Mutational analysis of a nanobody designed against UniProt C3NG28

The starting design was a 119-residue nanobody (VHH) that could not be placed with confidence on its target, the protein with UniProt accession C3NG28. All structures and changes in binding described here were predicted by computation, and none was measured.

Target sequence, possibly a single domain of the protein: MLIIIRPSGEIALKSPRSRRNFEHTLANNIRSVIKEGKIWRSQGVLFLEVNDNNKNIEELSKVFGIASFSPVMSIKSYNNNLEDIINKAKEVFAEIVKGKIFSVRAKRIGSHNFTSLDVQRKVGEALYPFSRGVNLENPEVEVFIEIRNDVAYFYYKIIKGPRGLPVGVAGKTVVLFSGGIDSPVATWMMMKRGSIPVILNFNLGGSVHRKFVLEELSVLRKWSGGHKLKLFIVNGTDVLIKLSQIEKRNRVVMLKRVMYKVAERLCDKANAKSITTGESLSQVSSQTMTNLYVTEYGIKYPIFRPLIGFDKEEIVELARKIGTYEYSIKLPEYCAISTKARTSVELDEVLKDEENLNIDYEKVLENSEVIEI

Starting design: EVQLVESGGGLVQPGGSLRLSCAASGFTFSRYYMSWVRQAPGKGLEWIGRIYTSGDTSYNPSLKSLVTISRDNSKNTLYLQMNSLRAEDTATYYCARYGRYLDDAFDIWGQGTTVTVSS

Backbone model:
């Protein structure tokens, strides 16, 4: 089976050097995901020769950098012979248009002694007897002919890809990955921008928490363009013991600051240039404008919050699409630092508590469990 | 004013059943995820379970067979059904509202209702 793969428009608009680099990365990612395929680049598209099965189609639909792809039939048309194109179109499309209202779309790359409109008209005439009629504005089925130099490609399916940029072109980001609904979605969004996520998880819920985090990452692994996901699991119990020394109202923000500080050290170790969280702006929680400001105060890497402007229903819809929702909703809540008191903090008090706790963030990271998914 | 008020606590015999209610006011109840949490005397907080806006639920594995969480959005009320109660289920039971997302801590708590399981 031959497939035409169309890179996202953002890739197509880059300079020739950048475009070649992004297309090369995309091709490598596709080869990593599709085990037994031949892939090559040609005039702004990729071609993939692969076995016809639903698994390859499903996997390809999760590769960032793909706008769309189509399984095709093809012929070589010496001297741009329009009659050969018309005869092949009948062979491929007769059953597709049978009993249906249809339209024909054609496009051409290269020099030909006919126009795209000539192809549309002649193929439309040839297919009409099999059909129930033609409607250019609202057909039941649309068939496509793409002529690239001396080869004509015939398809009627356009399968959407996830768009975005190929994973690997934008460097690494450390993701604070709690395993709830939000952090897997934030991870997915950073991969869509071409980043390789390095996953940092503070485990406060033991083996059950660990199980569902691993299941969520297995789902996200299907979206990583063949890149393995490196997971650092910090045992949160030792941190919680230290936090018992401070005011209960400050503990949630302080735990988040510890997570950010450990994430800084992981950025250094992994050569990542940012920290990503699933945080969103809230009016009445640890994610108020003031609390987010205190949480990130003095952190040397930019904090990316791809979900900052999203409401929960939008995040849930993405989580269902990605496939992480069903695992995220099973994660037990761990209440060891939760308090009945409102989470409201002052910067100077938090910074003084942090200084007094004197946590060795490098040691916390060094004691982590490291897993490659 | 955002408020959560638990009710339905009291004395119950071992093996009995009890239904707790949590009345919500001052916010759009149907748009928030909710949890039940309990605290036995002299112990830490223990999460019981949560309910999503969709009606989906998740439970503490150690309590899963003993509890059922439900909600009635038309009455702005959260419920906890507890069955086969034991002495170790003696606790103050709280309802709590999630901030906006599951990755956040509870932002609003009720005052609690006390359940005593004793023969």
């Amino acid at each position: 089976m031959l497939i035409i793969i169309r890179p996202s428009g953002e890739i197509a608009l880059k300079s020739p050097r950048s475009r070649r680099n992004f297309e090369h990365t995309l091709a490598n990612n596709i080869r990593s995901v599709i085990k037994e395929g031949k892939i090559w680049r040609s005039q702004g598209v990729l071609f993939l020769e692969v076995n016809d099965n639903n698994k390859n189609i499903e996997e390809l639909s999760k590769v960032f950098g793909i706008a769309s792809f189509s399984p095709v039939m093809s012929i070589k048309s010496y001297n741009n012979n329009l009659e050969d194109i018309i005869n092949k179109a009948k062979e491929v499309f007769a059953e597709i248009v049978k009993g249906k209202i249809f339209s024909v779309r054609a496009k051409r790359i290269g020099s030909h002694n006919f126009t795209s409109l000539d192809v549309q008209r002649k193929v439309g005439e040839a297919l009409y007897p099999f059909s129930r009629g033609v409607n250019l504005e609202n057909p039941e089925v649309e068939v496509f002919i793409e002529i690239r130099n001396d080869v004509a490609y015939f398809y009627y399916k356009i399968i959407k890809g996830p768009r975005g940029l190929p994973v690997g072109v934008a460097g690494k980001t450390v993701v604070l990955f709690s395993g709830g609904i939000d952090s897997p979605v934030a991870t997915w969004m950073m991969m869509k921008r071409g980043s390789i996520p390095v996953i940092l998880n503070f485990n406060l819920g033991g083996s059950v928490h660990r199980k569902f985090v691993l299941e969520e990452l297995s789902v996200l692994r299907k979206w990583s363009g063949g890149h393995k996901l490196k997971l650092f699991i910090v045992n949160g119990t030792d941190v919680l013991i230290k936090l018992s020394q401070i005011e209960k109202r400050n503990r949630v923000v302080m735990l988040k600051r510890v997570m950010y500080k450990v994430a800084e050290r992981l950025c250094d170790k992994a050569n990542a240039k940012s920290i990503t969280t699933g945080e969103s702006l809230s009016q009445v929680s640890s994610q108020t404008m003031t609390n987010l400001y205190v949480t990130e105060y003095g952190i040397k890497y930019p904090i990316f919050r791809p979900l900052i402007g999203f409401d929960k229903e939008e995040i849930v819809e993405l989580a269902r699409k990605i496939g992480t929702y069903e695992y995220s909703i099973k994660l037990p809540e761990y209440c060891a630092i939760s308090t009945k008191a409102r989470t409201s903090v002052e910067l100077d008090e938090v910074l003084k508590d942090e200084e007094n706790l004197n946590i060795d963030y490098e040691k916390v990271l060094e004691n982590s469990e490291v897993i490659e998914i | 004013e955002v408020q959560l008020v638990e009710s339905g606590g009291g004395l119950v015999q071992p093996g009995g059943s009890l239904r707790l209610s949590c009345a919500a006011s001052g916010f759009t109840f149907s748009r928030y995820y909710m949890s039940w949490v309990r605290q036995a005397p002299g112990k830490g907080l223990e999460w019981i379970g949560r309910i999503y806006t969709s009606g989906d639920t998740s439970y503490n594995p150690s309590l899963k067979s003993l509890v059922t969480i439900s909600r009635d959005n038309s009455k702005n009320t959260l419920y906890l059904q507890m069955n086969s109660l034991r002495a170790e289920d003696t606790a103050t039971y709280y309802c709590a509202r999630y901030g906006r997302y599951l990755d956040d801590a509870f932002d609003i708590w009720g005052q609690g209702t006390t359940v005593t399981v004793s023969s």

Residues are numbered sequentially along each chain, not by an antibody convention. All mutations were in the binder, and each candidate was compared with its parent, the best design up to that point.

1. S to D at position 58, in CDR2, gave a far better predicted binder, which became the parent. The nanobody now took up a defined position, with D58 lying against target G206 and S207 and hydrogen bonding to both the backbone and side chain of S207. A carboxylate reaches farther than a serine hydroxyl and accepts hydrogen bonds well, so it plausibly provided a polar anchor.

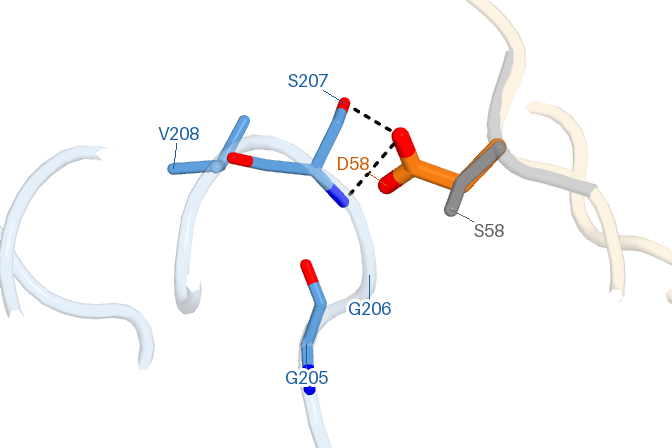
S to D at position 58 near target G205, G206, S207 and V208, with the earlier binder overlaid on the new pose (old side chain gray, new one orange, target residues blue). These views use one predicted model apiece and draw its polar contacts as dashes; the text counts only contacts that most of the models share.

2. D to S at position 58, combined with Y to M at position 98 and A to M at position 105 in CDR3, lowered predicted affinity and was not kept. No reliable binding mode remained. In the parent, Y98 and A105 had only grazed the target, whereas D58 had bonded to target S207. Loss of the aspartate was the likeliest cause, although the methionines could have contributed.

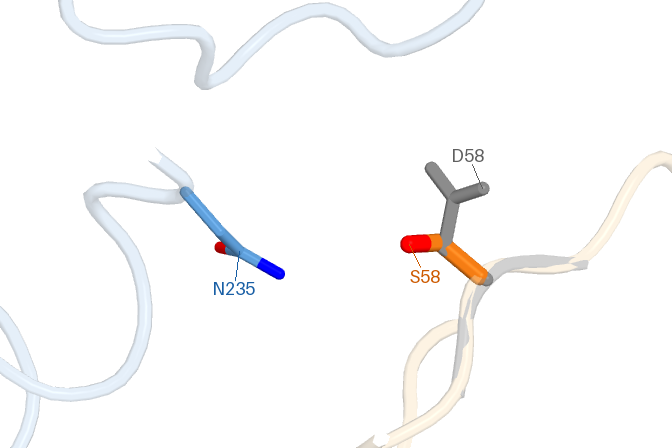
D to S at position 58 with target N235, the parent overlaid on the new pose.

3. G to K at position 99 and Y to S at position 101, both in CDR3, were predicted to be strongly deleterious, and the parent stood. The binder's placement again became uncertain. Y101 had rested against target E333, T339 and K340, a surface that serine is too small to cover. G99 had made no consistent contact, but a long, charged lysine might have disturbed the loop. The two effects could not be separated.

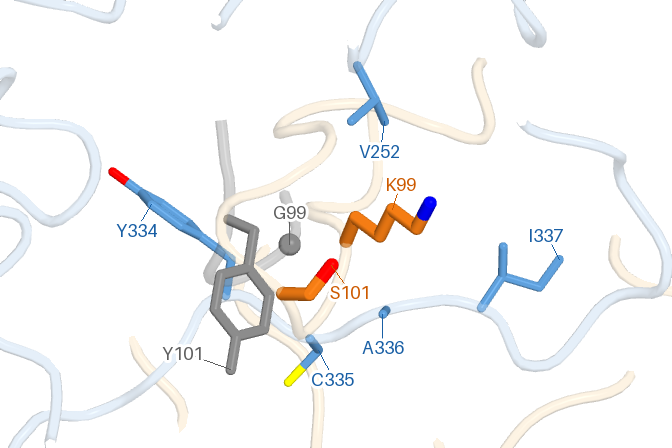
Y to S at position 101 and G to K at position 99 with target V252 and Y334 to I337, the parent overlaid on the new pose.

4. Y to M at position 98 with D to S at position 103, in CDR3, was predicted to be neutral and was not carried forward. M98, like the tyrosine, only brushed target L204, L240 and Y334. D103 had contacted target K248 and T339 and hydrogen bonded to R251 and the backbone of K340 and A341. S103 instead lay against target V252 and bonded to the I337 backbone. New hydrogen bonds from binder Y33 to target Y334 and from binder R50 to target T237 may have offset the losses.

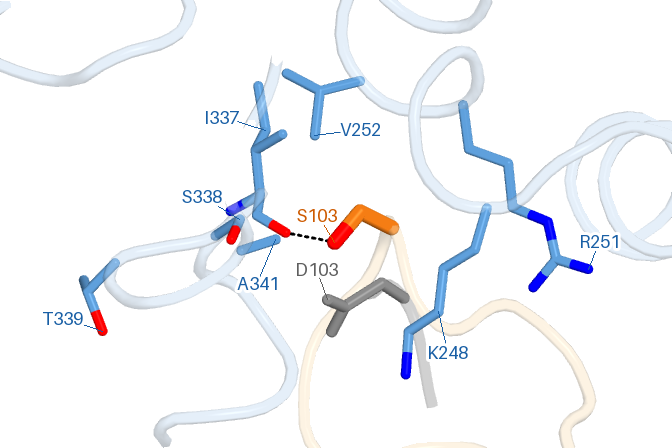
D to S at position 103 among target K248, R251, V252, I337 and T339.

5. Y to W at position 98, L to F at position 102 and D to S at position 103 produced a slightly poorer predicted binder, which was set aside. W98 packed against target T237 and L240. F102 occupied much the same hydrophobic patch as the leucine (target L240, V252, L255 and I337) but lacked its main-chain hydrogen bond with target S338. S103 kept none of the aspartate's hydrogen bonds. These polar losses may have outweighed the added packing.

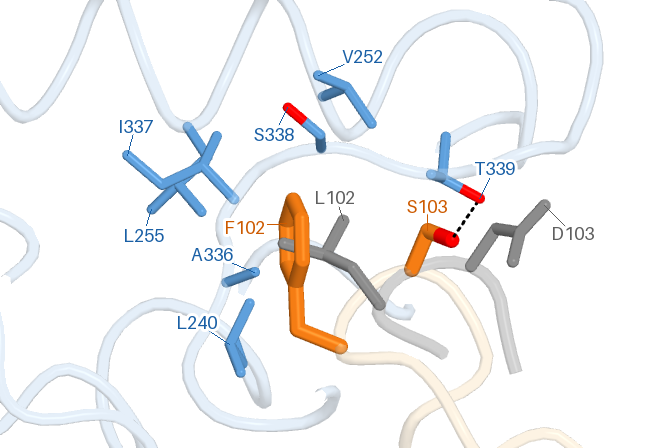
L to F at position 102 and D to S at position 103 near target L240, V252, L255, I337 and S338.

6. D to S at position 103 alone probably lowered predicted affinity, so the aspartate stayed. The serine contacted target I337 and bonded to the S338 backbone, giving up the bonds to the K340 and A341 backbone. Binder D104 also lost its salt bridge with target K248. This suggested that an acidic side chain suited the backbone amides and nearby lysines here better than a short hydroxyl did.

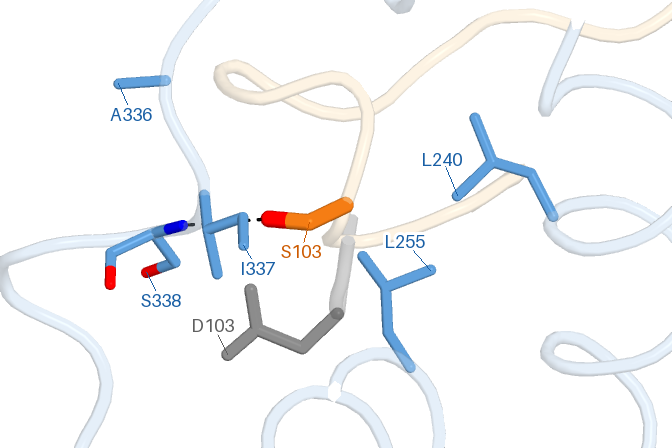
D to S at position 103 with target L240, L255, A336, I337 and S338, the parent overlaid on the new pose.

7. With S to E at position 54, Y to W at position 98 and A to L at position 105, predicted affinity was far higher, and this candidate became the parent. In CDR2, E54 reached target V208, where serine had made no lasting contact. In CDR3, W98 packed against target T237, L240, I241 and Y334, its backbone bonding to Y334, while L105 met L240 and I241. The binder shifted: its Y33 engaged target G205 and Y334, its D58 now bonded to target N235 and T237, and its framework residues V37 and L45 left target I241. Fuller burial of the hydrophobic helix face was a reasonable explanation, but no single mutation could be credited.

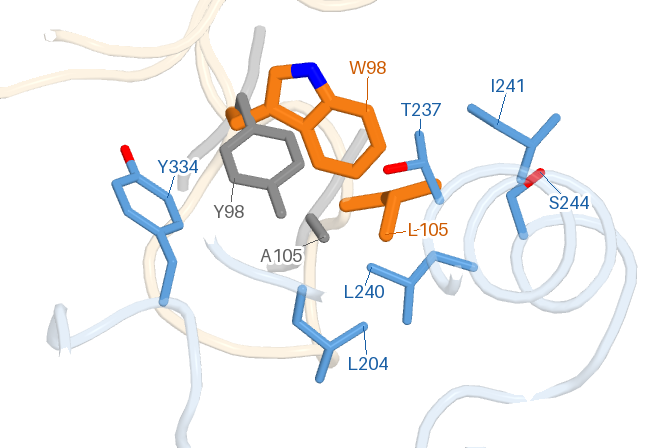
Y to W at position 98 and A to L at position 105 with target T237, L240, I241, S244 and Y334.

8. D to E at position 103 left predicted affinity essentially unchanged, and the parent was retained. The glutamate preserved the hydrogen bonds to target R251 and the K340 and A341 backbone. It added contact with target K248, while binder D104 lost its salt bridge to that lysine. The site appeared to accept a carboxylate at either length.

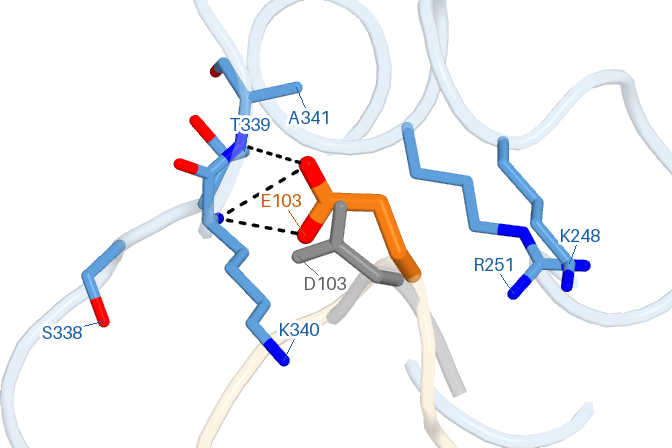
D to E at position 103 beside target K248, R251, T339, K340 and A341.

9. E to S at position 54, D to Y at position 58 and D to S at position 103 made a far poorer predicted binder, which was discarded. S54 lost the contact with target V208, and S103 engaged only target K248, releasing the loop from T339 to A341. Y58 lay along target L204 to G206 and kept a hydrogen bond to N235, but not the one to T237. Any of these losses could have contributed.

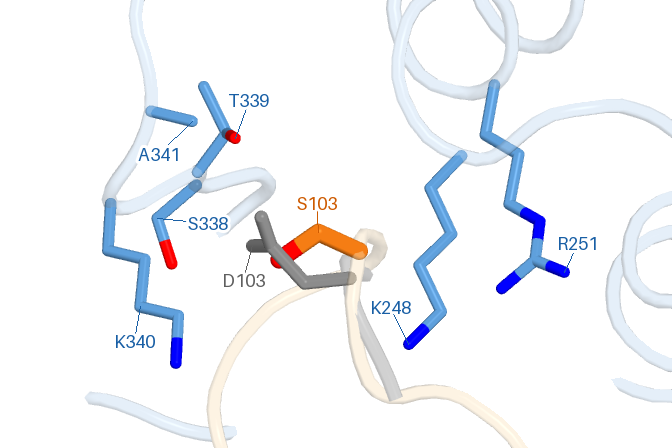
D to S at position 103 with target K248, R251 and S338 to A341.

10. E to S at position 54 and D to S at position 103, with D58 left in place, also gave far lower predicted affinity and were not kept. Tyrosine at position 58 was therefore not needed for a large decline. S54 merely skimmed target S207, and S103 bonded to target R251 and T339 but not to the K340 and A341 backbone. Serine at position 103 had cost less clearly in the earlier parent, so either position 54 mattered as well or the shifted pose depended more on the carboxylate at 103.

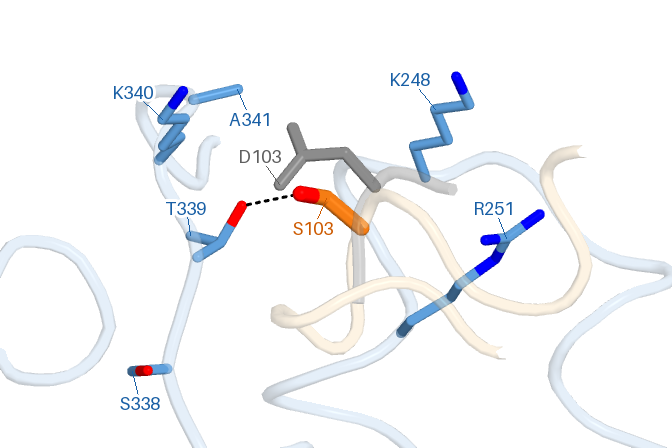
D to S at position 103 near target R251, T339, K340 and A341.

11. G to S at position 99, L to I at position 102 and D to E at position 103 were together predicted to be beneficial, and all were carried into a new parent. I102 kept the leucine's contacts with target R251 and V252 and its main-chain bond with S338, and added L240, L255 and I337. E103 hydrogen bonded to target R251, T339 and the K340 backbone, and binder D104 gained a salt bridge with K340. S99, like glycine, hardly met target Y334. Since glutamate alone had been neutral, better filling of the hydrophobic patch by isoleucine was a plausible cause, though it was not isolated.

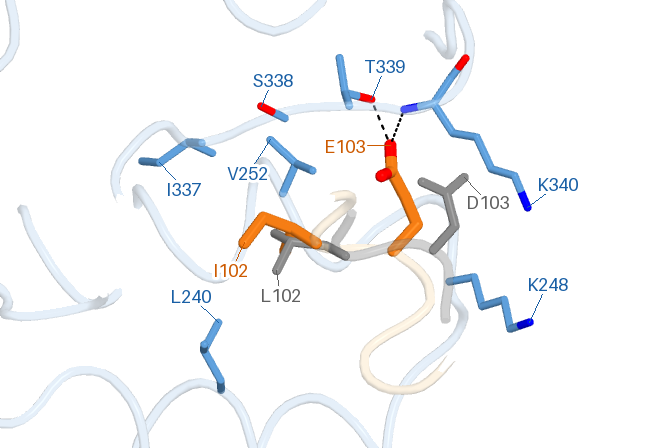
L to I at position 102 and D to E at position 103 among target L240, K248, V252 and I337 to K340.

12. E to T at position 54 with D to H at position 58 made no appreciable difference to predicted affinity, and the parent stood. T54 touched target S207 and V208 only lightly. H58 kept a hydrogen bond to target N235, exchanged the bond to T237 for one to D238, and packed against all three. Negative charge at these positions thus seemed dispensable in this pose, although a gain at one could have masked a loss at the other.

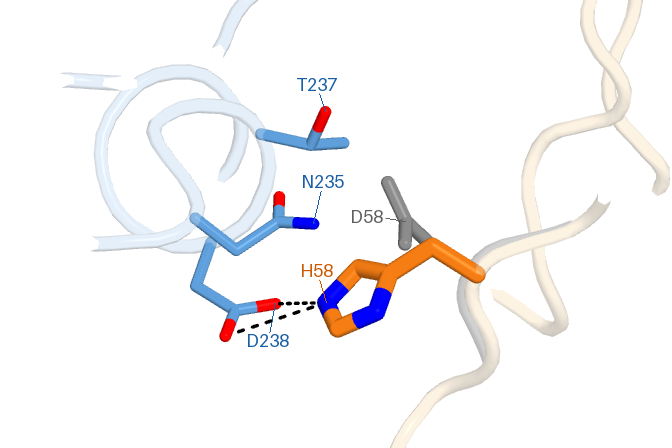
D to H at position 58 with target N235, T237 and D238.

13. Y to I at position 33, in CDR1, resulted in a poorer predicted binder, so the tyrosine was kept. Isoleucine still contacted target Y334 but lost the backbone hydrogen bond to it and the packing against G205. Binder W98 also lost its contacts with target T237 and Y334, while binder T53 gained contacts with Y334. The aromatic ring apparently both covered the target surface and helped to seat W98.

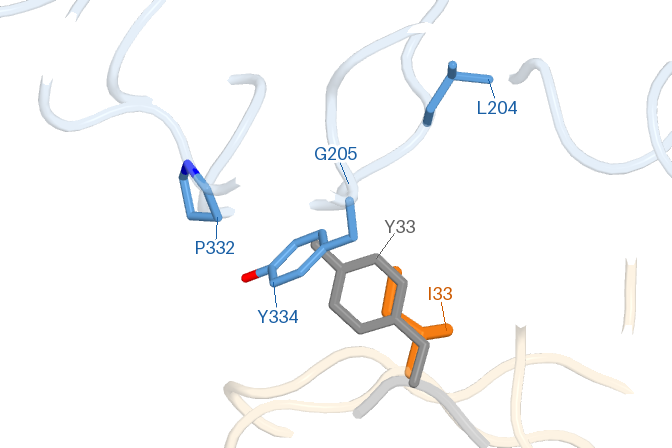
Y to I at position 33 near target L204, G205, P332 and Y334.

14. R to H at position 50, in CDR2, with I to F at position 102 was predicted to be deleterious and was not adopted. H50 still lay against target T237 but lacked the longer arginine's hydrogen bonds to T237 and the L204 backbone, and binder D58 also lost its bond to T237. F102 retained the isoleucine's contacts and added target L243, while binder L105 lost contact with target L240. The weakened polar network was a likely cause, but crowding by the phenyl ring could not be excluded.

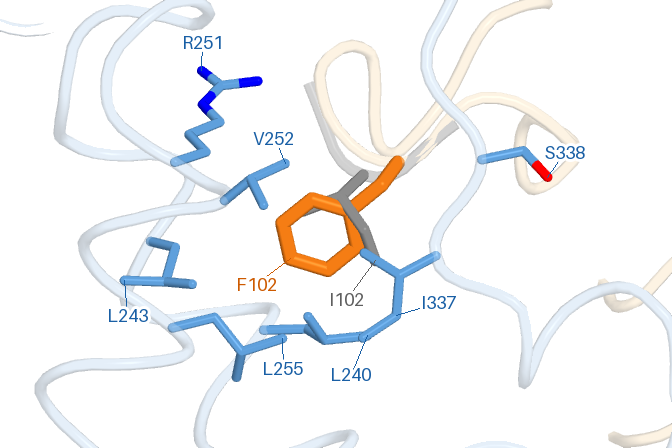
I to F at position 102 among target L240, L243, R251, V252, L255, I337 and S338.

The best design overall was candidate 11, a far better predicted binder than the starting design, with a confidently modelled interface. It carried D58 from candidate 1; E54, W98 and L105 from candidate 7; and its own S99, I102 and E103.

Final design: EVQLVESGGGLVQPGGSLRLSCAASGFTFSRYYMSWVRQAPGKGLEWIGRIYTEGDTDYNPSLKSLVTISRDNSKNTLYLQMNSLRAEDTATYYCARWSRYIEDLFDIWGQGTTVTVSS

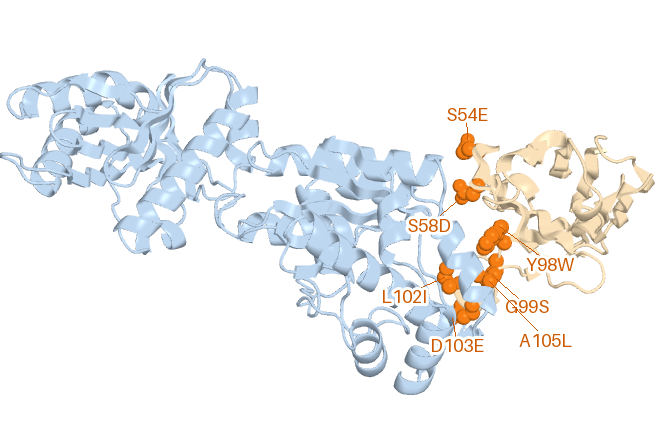
The final complex, with the target pale blue, the binder pale orange and the side chains that differ from the starting design as orange spheres.

The predictions favored a binder whose CDR3 covered the target's hydrophobic helical surface. This meant a large aromatic at position 98 against target T237, L240, I241 and Y334, a branched aliphatic at position 102 against target L240, V252, L255 and I337, and a leucine at position 105 against target L240, although each of these preferences came from combined mutations. Binder Y33 and Y101 covered the adjoining target loops, and binder W47 and F106 rested on target I241.

Around this core, the predictions favored polar side chains. Position 103 suited either aspartate or glutamate, bonded to the target backbone at K340. Position 58 suited a residue able to hydrogen bond around target N235, either aspartate or, alongside T54, histidine. Binder R50 bridged target L204 and T237, and binder E54 reached target V208. Binder R100 formed a salt bridge with target E333, as did binder D104 with target K248 and K340, but neither was varied. The clearest things to avoid were serine at position 58, isoleucine at position 33 and, probably, serine at position 103. Serine at position 54 or 101, lysine at 99, histidine at 50 and phenylalanine at 102 also appeared in poorer predicted binders, but only alongside other mutations.